Designing a nanobody against isopentenyl phosphate kinase

The nanobody covers a patch of short helical stretches and glycine-rich loops, dotted with charged side chains, on isopentenyl phosphate kinase from Methanocorpusculaceae. All structures and binding effects described here are inferred by computation, and none has been observed.

Target sequence: MSELVIIKLGGSIVTKKSEDGVVDSAKITLLAEQIAPFAGKFPLIIVHGAGSCGHPEAKAYDIPGGVTKENAAGIYVTHTAVSTLNRSVVASLRKAGMEAVSLHPFGCCLAENGRLVSAGVSQIKEMLALGIIPVLHGDVVMDTKRGACIISGDQIVPYLAVKLGAERVGIATDVGGVLENGEIVSEINRKNVGEIDLGGSSSTDITGGMRGKINELLLLADEGVDSHIFAANRVGDFLAGHNYGGTLVKK

Starting nanobody: QVQLQESGGGLVQAGGSLRLSCAASGSLNDDTYVGWYRQAPGKLRELVAAISGEGRTKYADSVKGRFTISRDNAKNTVYLQMNSLKAEDTAVYYCNATVYEDGDWYQYWGQGTQVTVSS

The predicted pose of the binder on its target:
């Protein structure tokens, strides 16, 4: 059994909501300080969301609608925006004393119709063996059917968790967990997920955020890996194996 | 949970027309891209047409000039008008919605609708 831990840092944590493309350096620093005591205690992978970085670029070139020669210039522009965010995240982790190194999905992943079909798993194993913390992120990725697509950190985490045999998966968010009527749902599984009212959402809205995150984590739970959703300031409690006050997603 | 429901498929003679609909369970906003994909037996799935939240459209070369994608936000529905149909258009047609939410892009797929073009 691997002792591997994978942490997702939500995109809304690493960027400021009020300013498109602006890194939230203060919040990243606080997260890095909580994670650093655990560096070297077990193998660790960090994946962060793209937040507001890359969103305007992807939209300007219609990347989400599929990529041909006509909009291929958007690949560079979008990747550059999210890579710049990733550099800032890695710098904060390294300043806290971690051997964190960027691993850009654009360079190591391939997708088909928006779903990962390969990633740099062998490369990640070698990094982990040297005590390196790979830091991946939401990115544009080449796609065998769409030309290119955007792959979220919420898809990358479960993919790597299965391929590498993660012990635990932690999802740091800007809320305390999955909320139902203002209260944290302590556990989500296949039996109860259909009964959970995420609130506020009407039947006429497409909501991809928390619902999409839960769906990916349930697929991961089907593979036997539990996931934990918690407020960003509880990442230290999660890593310590203590009560983190959040939501458990399991089979 | 977001759901997409395709309808409008069926059997049609070559040269005929069909209109496919993709109804969403929630509002389609300016950040939502909707695309039609198709898969013929023994072939790979391919993009047919896509429309951005602001109405910008894209078409595969094989359907350009014959197919028109449009959206009706009041009905939360995207349409694919297929004219001058050919036997090669026979496939299962899938709707895809790509939605930006909470700092990430998410994809949702419909179950597909069969289009059969007889020669």
């Amino acid at each position: 059994m691997s002792e591997l831990v994978i942490i997702k840092l939500g995109g809304s944590i690493v960027t400021k909501k009020s300013e498109d493309g602006v890194v939230d350096s203060a919040k990243i620093t606080l997260l890095a300080e909580q994670i650093a005591p655990f560096a070297g205690k077990f193998p660790l992978i960090i994946v962060h969301g793209a937040g507001s970085c890359g969103h305007p670029e992807a939209k300007a070139y219609d990347i989400p609608g599929g990529v041909t020669k006509e909009n291929a210039a958007g690949i560079y522009v979008t990747h550059t925006a999210v890579s710049t965010l990733n550099r800032s995240v890695v710098a904060s982790l390294r300043k806290a004393g971690m051997e964190a190194v960027s691993l850009h999905p654009f360079g190591c992943c391939l997708a088909e119709n928006g779903r990962l079909v390969s990633a740099g798993v062998s490369q990640i194993k070698e990094m982990l063996a040297l005590g390196i913390i790979p830091v991946l992120h939401g990115d544009v990725v080449m796609d065998t059917k769409r030309g290119a697509c955007i792959i979220s950190g919420d898809q990358i985490v479960p993919y790597l968790a299965v391929k590498l045999g993660a012990e635990r998966v932690g999802i740091a968010t800007d809320v305390g967990g999955v909320l139902e009527n203002g209260e944290i749902v302590s556990e989500i599984n296949r039996k109860n997920v259909g009964e959970i009212d995420l609130g506020g959402s009407s039947s006429t809205d497409i909501t991809g955020g928390m619902r999409g995150k839960i769906n990916e984590l349930l697929l991961l739970a089907d593979e036997g890996v539990d996931s934990h959703i918690f407020a960003a300031n509880r990442v230290g409690d999660f890593l310590a194996g203590h009560n983190y006050g959040g939501t458990l997603v399991k089979k | 949970q977001v759901q997409l429901q395709e309808s409008g498929g069926g059997l049609v003679q070559a040269g005929g027309s069909l209109r496919l609909s993709c109804a969403a369970s929630g509002s389609l906003n300016d950040d939502t891209y909707v695309g039609w994909y198709r898969q013929a037996p023994g072939k790979l799935r391919e993009l047919v047409a896509a429309i951005s939240g602001e109405g910008r459209t894209k078409y595969a070369d094989s359907v350009k000039g014959r197919f028109t994608i449009s959206r009706d936000n009041a009905k939360n529905t995207v349409y694919l008008q297929m004219n001058s149909l050919k036997a090669e258009d026979t496939a299962v047609y899938y709707c895809n919605a790509t939605v930006y939410e909470d700092g990430d892009w998410y994809q949702y797929w419909g179950q597909g609708t069969q289009v059969t073009v007889s020669s």

Numbering runs sequentially along each chain. Residues belong to the nanobody unless marked as the target's. Each candidate is built on and compared with the running best, which is initially the starting nanobody.

1. What follows from Y to Q at position 33 in CDR1, together with Y to W at position 108 in CDR3? Prediction: computed binding goes down sharply, and no reliable pose emerges. Y33 hydrogen-bonds to target D62 and the target K59 backbone and lies against target P64 and G65, whereas Y108 has no steady contact. Losing the Y33 contacts may matter, but the mutations cannot be separated, and both are dropped.

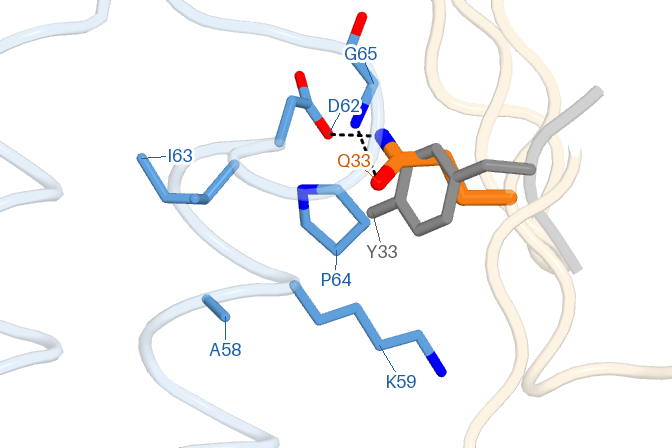
Y to Q at position 33 near target K59, D62, P64 and G65, with the old side chain gray, the new one orange and target residues blue. In every panel, a dashed line is a polar contact in that particular model; only those that persist from model to model count as bonds in the text.

2. How does CDR3 respond to E to F at position 101 and D to E at position 104? Prediction: computed binding goes up. E101 rests on target G208, while F101 meets target G209 and K213. E104 keeps the salt bridge to target K8 and adds a hydrogen bond to the target G153 backbone, plausibly through its longer reach. Either mutation could be responsible, and both enter the running best.

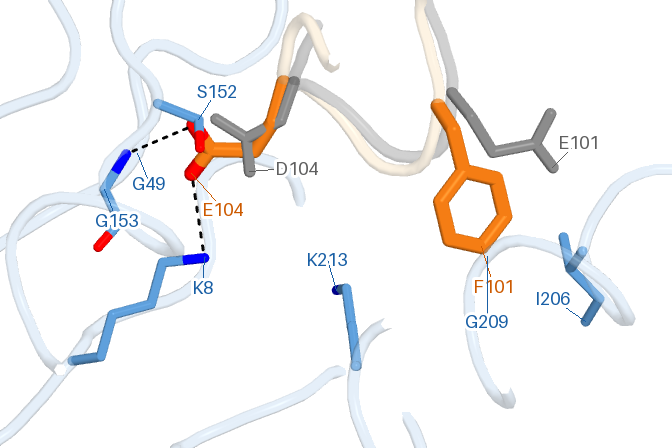
E to F at position 101 and D to E at position 104, with target K8, G153, G209 and K213.

3. What about Y to N at position 33 with E to Y at position 104? Prediction: binding is heavily impaired, with no dependable pose. Tyrosine cannot reproduce the E104 salt bridge to target K8, and asparagine is too short to mimic Y33. Either loss might explain the result, and neither mutation stays.

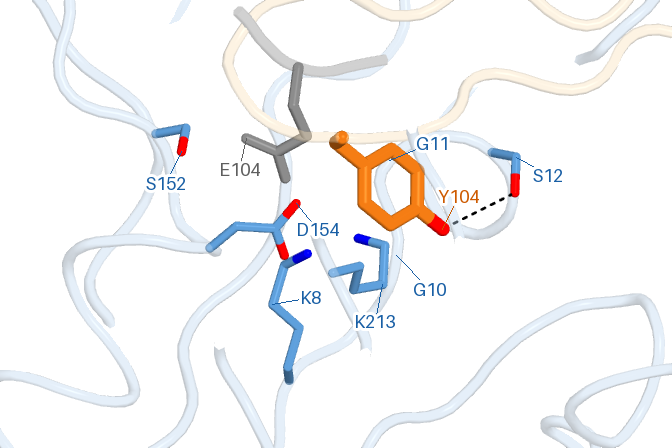
E to Y at position 104, with target K8, S152 and D154.

4. What happens with S to K at position 27 and N to K at position 29 in CDR1, plus T to V at position 98 in CDR3? Prediction: the trio is expected to improve binding and joins the running best. The old CDR1 residues only graze target D205, and neither lysine finds a steady partner. V98 gives up a hydrogen bond to the target P64 backbone but still touches that proline, a reasonable neighbour for a nonpolar side chain. D30 also replaces D31 in the salt bridge to target K59, so the gain has no clear single source.

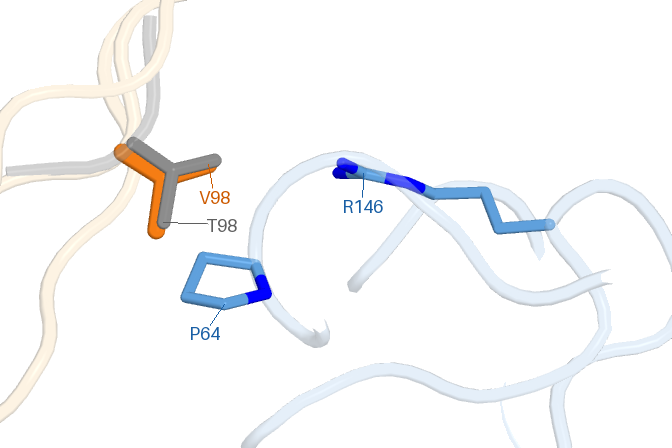
T to V at position 98, with target P64 and R146.

5. Where do G to S at position 26 in CDR1 and Y to L at position 100 in CDR3 lead? Prediction: computed binding goes down, so both are discarded. S26 gains contact with target T204. L100 still leans on target H55 but has no hydroxyl to bond with the target G51 backbone. That loss, along with lost CDR1 links to target H55 and K59, may outweigh the new contact.

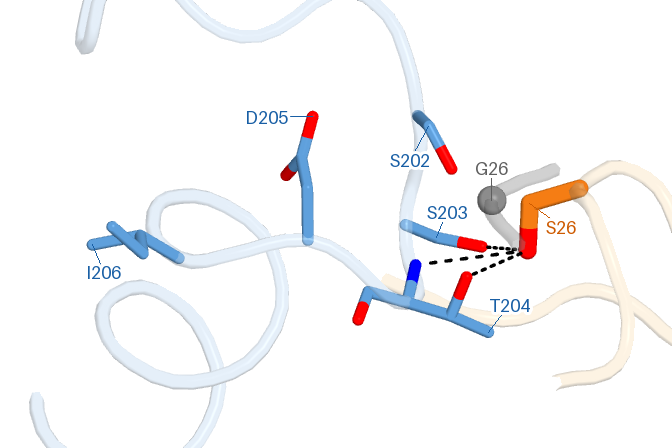
G to S at position 26, with target T204, D205 and I206.

6. How does CDR2 take S to G at position 52 and E to R at position 54? Prediction: modelled binding goes up, and the running best adopts both. Position 52 has little contact before or after. R54 trades the E54 salt bridge to target K59 for one to target D62, and hydrogen-bonds to the backbone of target K59 and A60. A long, positive side chain plausibly suits this acid and its neighbouring carbonyls.

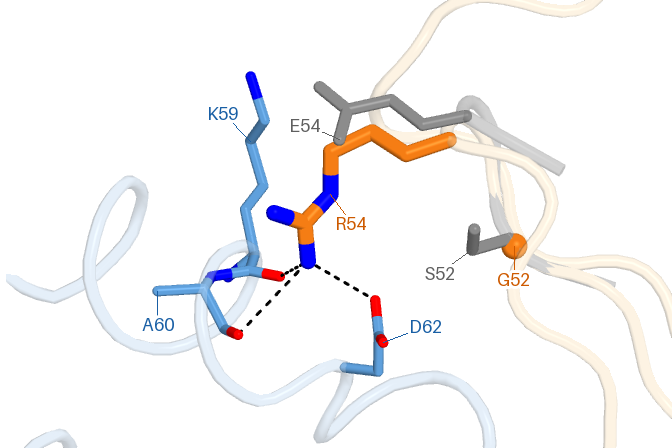
S to G at position 52 and E to R at position 54, with target K59, A60 and D62.

7. What comes of K to M at position 27 with Y to Q at position 100? Prediction: computed binding falls steeply, and the pair is set aside. Position 27 only skims the target either way. Q100 loses the bond to the target G51 backbone and scarcely reaches target H55, while R54 loses its backbone bonds. Tyrosine may matter here because it offers both a ring for packing and a hydroxyl.

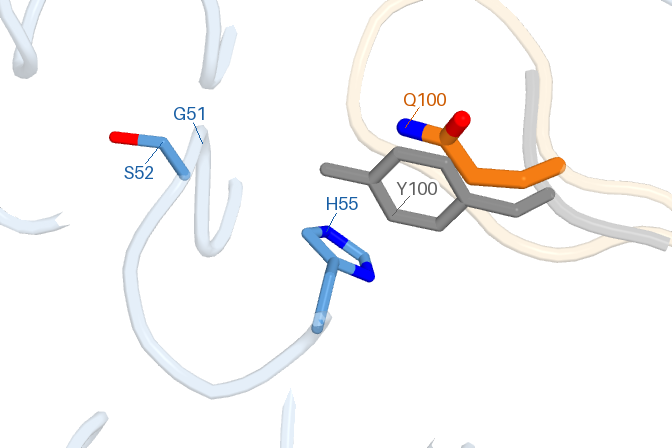
Y to Q at position 100, with target G51 and H55.

8. And G to Y at position 26 with R to P at position 56 in CDR2? Prediction: computed binding stays about level, leaving the running best unchanged. Y26 settles against target S203 and K29 pairs with target D205, but P56 gives up the arginine's salt bridge to target D62. CDR3 contacts also shift, and the gains and losses may cancel.

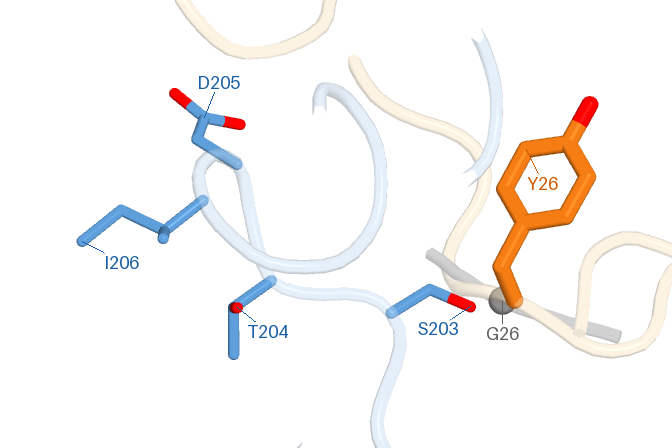
G to Y at position 26, with target S203, T204, D205 and I206.

9. What is the effect of Y to L at position 33 with D to E at position 102 in CDR3? Prediction: the pair greatly impairs modelled binding, gives no trustworthy pose and is dropped. Leucine cannot make the tyrosine's hydrogen bonds, and the longer acid might disturb the D102 salt bridge to target K213. Without a pose, both explanations remain guesses.

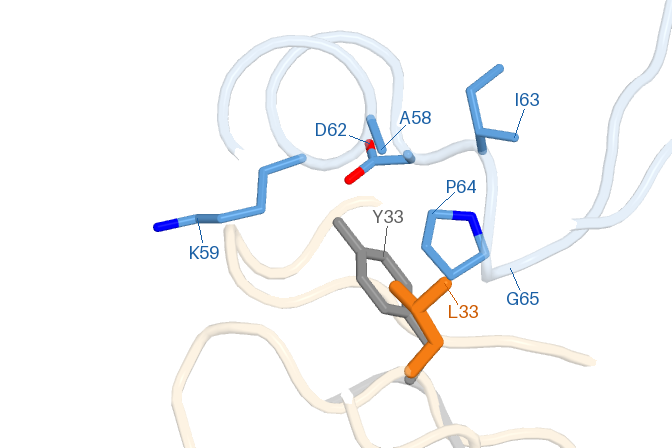
Y to L at position 33, laid onto the earlier design's pose, with target K59, D62, P64 and G65.

10. How does the design fare with Y to S at position 33 and K to N at position 58 in CDR2? Prediction: computed binding goes up, and this candidate becomes the running best. S33 gives up the tyrosine's bonds to target K59 and D62, yet keeps contact with target P64 and hydrogen-bonds to the target G65 backbone. N58 bonds to that same glycine, whereas K58 reaches the target G66 backbone. A50 now touches target G65 too, so the shorter pair may let this loop nestle closer. Tyrosine is evidently not essential at position 33, at least alongside N58.

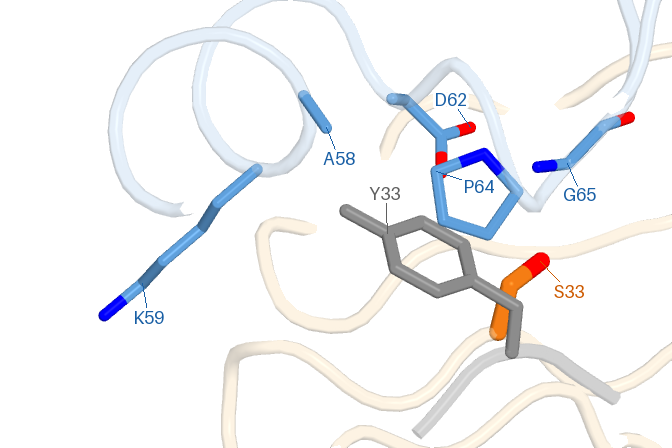
Y to S at position 33, with target K59, D62, P64 and G65.

11. What do S to D at position 33 and R to N at position 56 bring? Prediction: a large drop in computed binding, with no convincing pose, so neither is kept. In the running best, R56 forms salt bridges to target D62 and E70 and hydrogen-bonds to target N71. Asparagine lacks its charge and reach, while D33 would add negative charge near target D62. Since candidate 8 tolerates losing R56 in an earlier setting, the arginine cannot simply be assumed to be the cause.

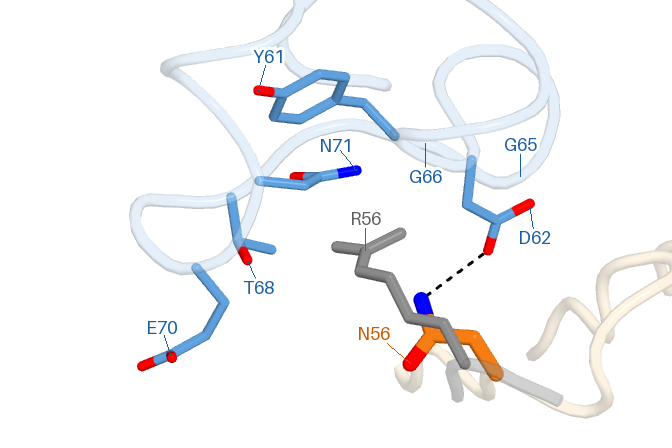
R to N at position 56, with target D62, G66, E70 and N71.

12. What if CDR3 carries V to G at position 98 and Y to W at position 100? Prediction: modelled binding goes down drastically, no credible pose is found, and both are rejected. Glycine removes the side chain resting on target P64. Tryptophan is aromatic, but it is bulkier than tyrosine and lacks the hydroxyl, so it may fit poorly by target G51 and H55.

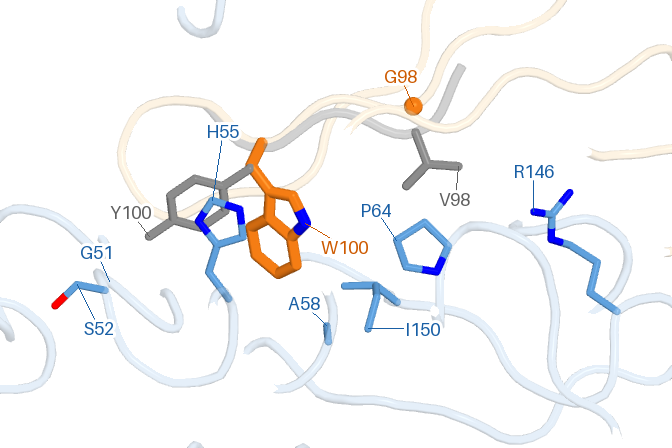
V to G at position 98 and Y to W at position 100, with target G51, H55 and P64.

13. What results from F to Q at position 101 with Y to H at position 108? Prediction: binding is expected to be strongly impaired, and the running best stands. F101 lies on target T207 and G209, while Q101 touches target G208 instead. H108 loses the contact that Y108 now makes with target T207, and the backbone bond from K27 to target T204 disappears. Together these suggest a looser hold on this loop.

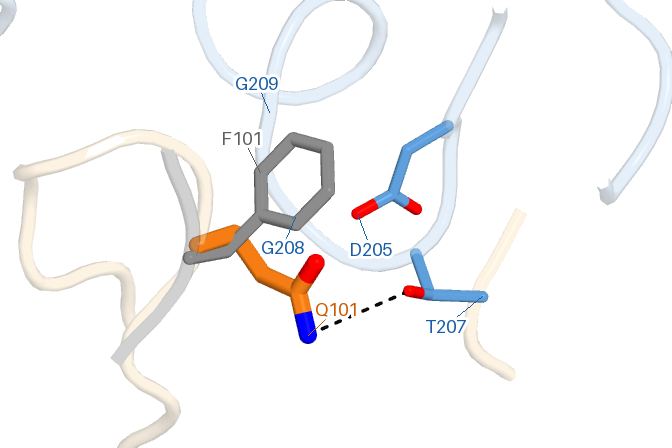
F to Q at position 101, with target T207, G208 and G209.

14. What of G to S at position 52 with F to E at position 101, both returns to starting residues? Prediction: computed binding goes far down, so neither is retained. S52 gains a hydrogen bond to target D62, but E101 shifts to target G208, and K27 again loses its bond to target T204. The resemblance to candidate 13 suggests that this loop prefers a nonpolar ring at position 101, though neither candidate changes that position alone.

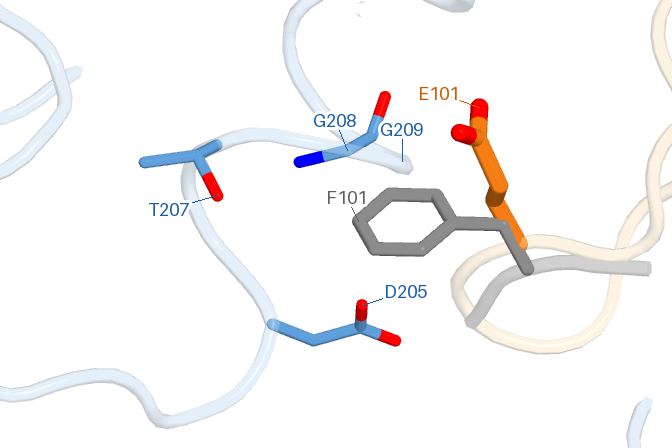
F to E at position 101, with target T207, G208 and G209.

The best design overall is candidate 10, which also carries the mutations of candidates 2, 4 and 6. Its predicted binding is far better than the starting nanobody's, and its interface is modelled with confidence.

Final nanobody: QVQLQESGGGLVQAGGSLRLSCAASGKLKDDTSVGWYRQAPGKLRELVAAIGGRGRTNYADSVKGRFTISRDNAKNTVYLQMNSLKAEDTAVYYCNAVVYFDGEWYQYWGQGTQVTVSS

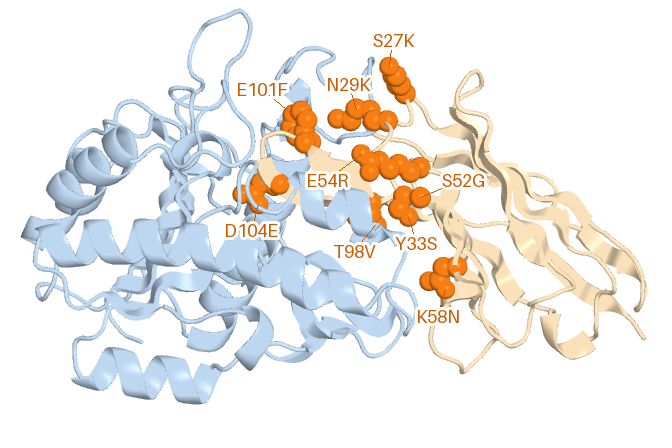
The whole final complex, with the target pale blue, the nanobody pale orange and side chains that differ from the start as orange spheres.

What does this target want from a binder? Mutations come in groups here, so each preference is an inference. In CDR3, the predictions favor tyrosine at position 100 against target G51 and H55, a nonpolar ring at 101 on target T207 and G209, and glutamate at 104 toward target K8. V98 and W105 supply nonpolar packing on target P64. In CDR1 and CDR2, they favor short, neutral hydrogen-bonding residues, S33 with N58, beside target G65, and arginines at 54 and 56 along the target stretch from K59 to N71.

The predictions disfavor candidates with L, Q or W at position 100, Q or E at 101, or Y at 104, as well as those that strip the side chain from 98. Position 33 needs particular care: candidates carrying Q, N, L or D there all lose a reliable pose, so being smaller than tyrosine does not appear to be enough.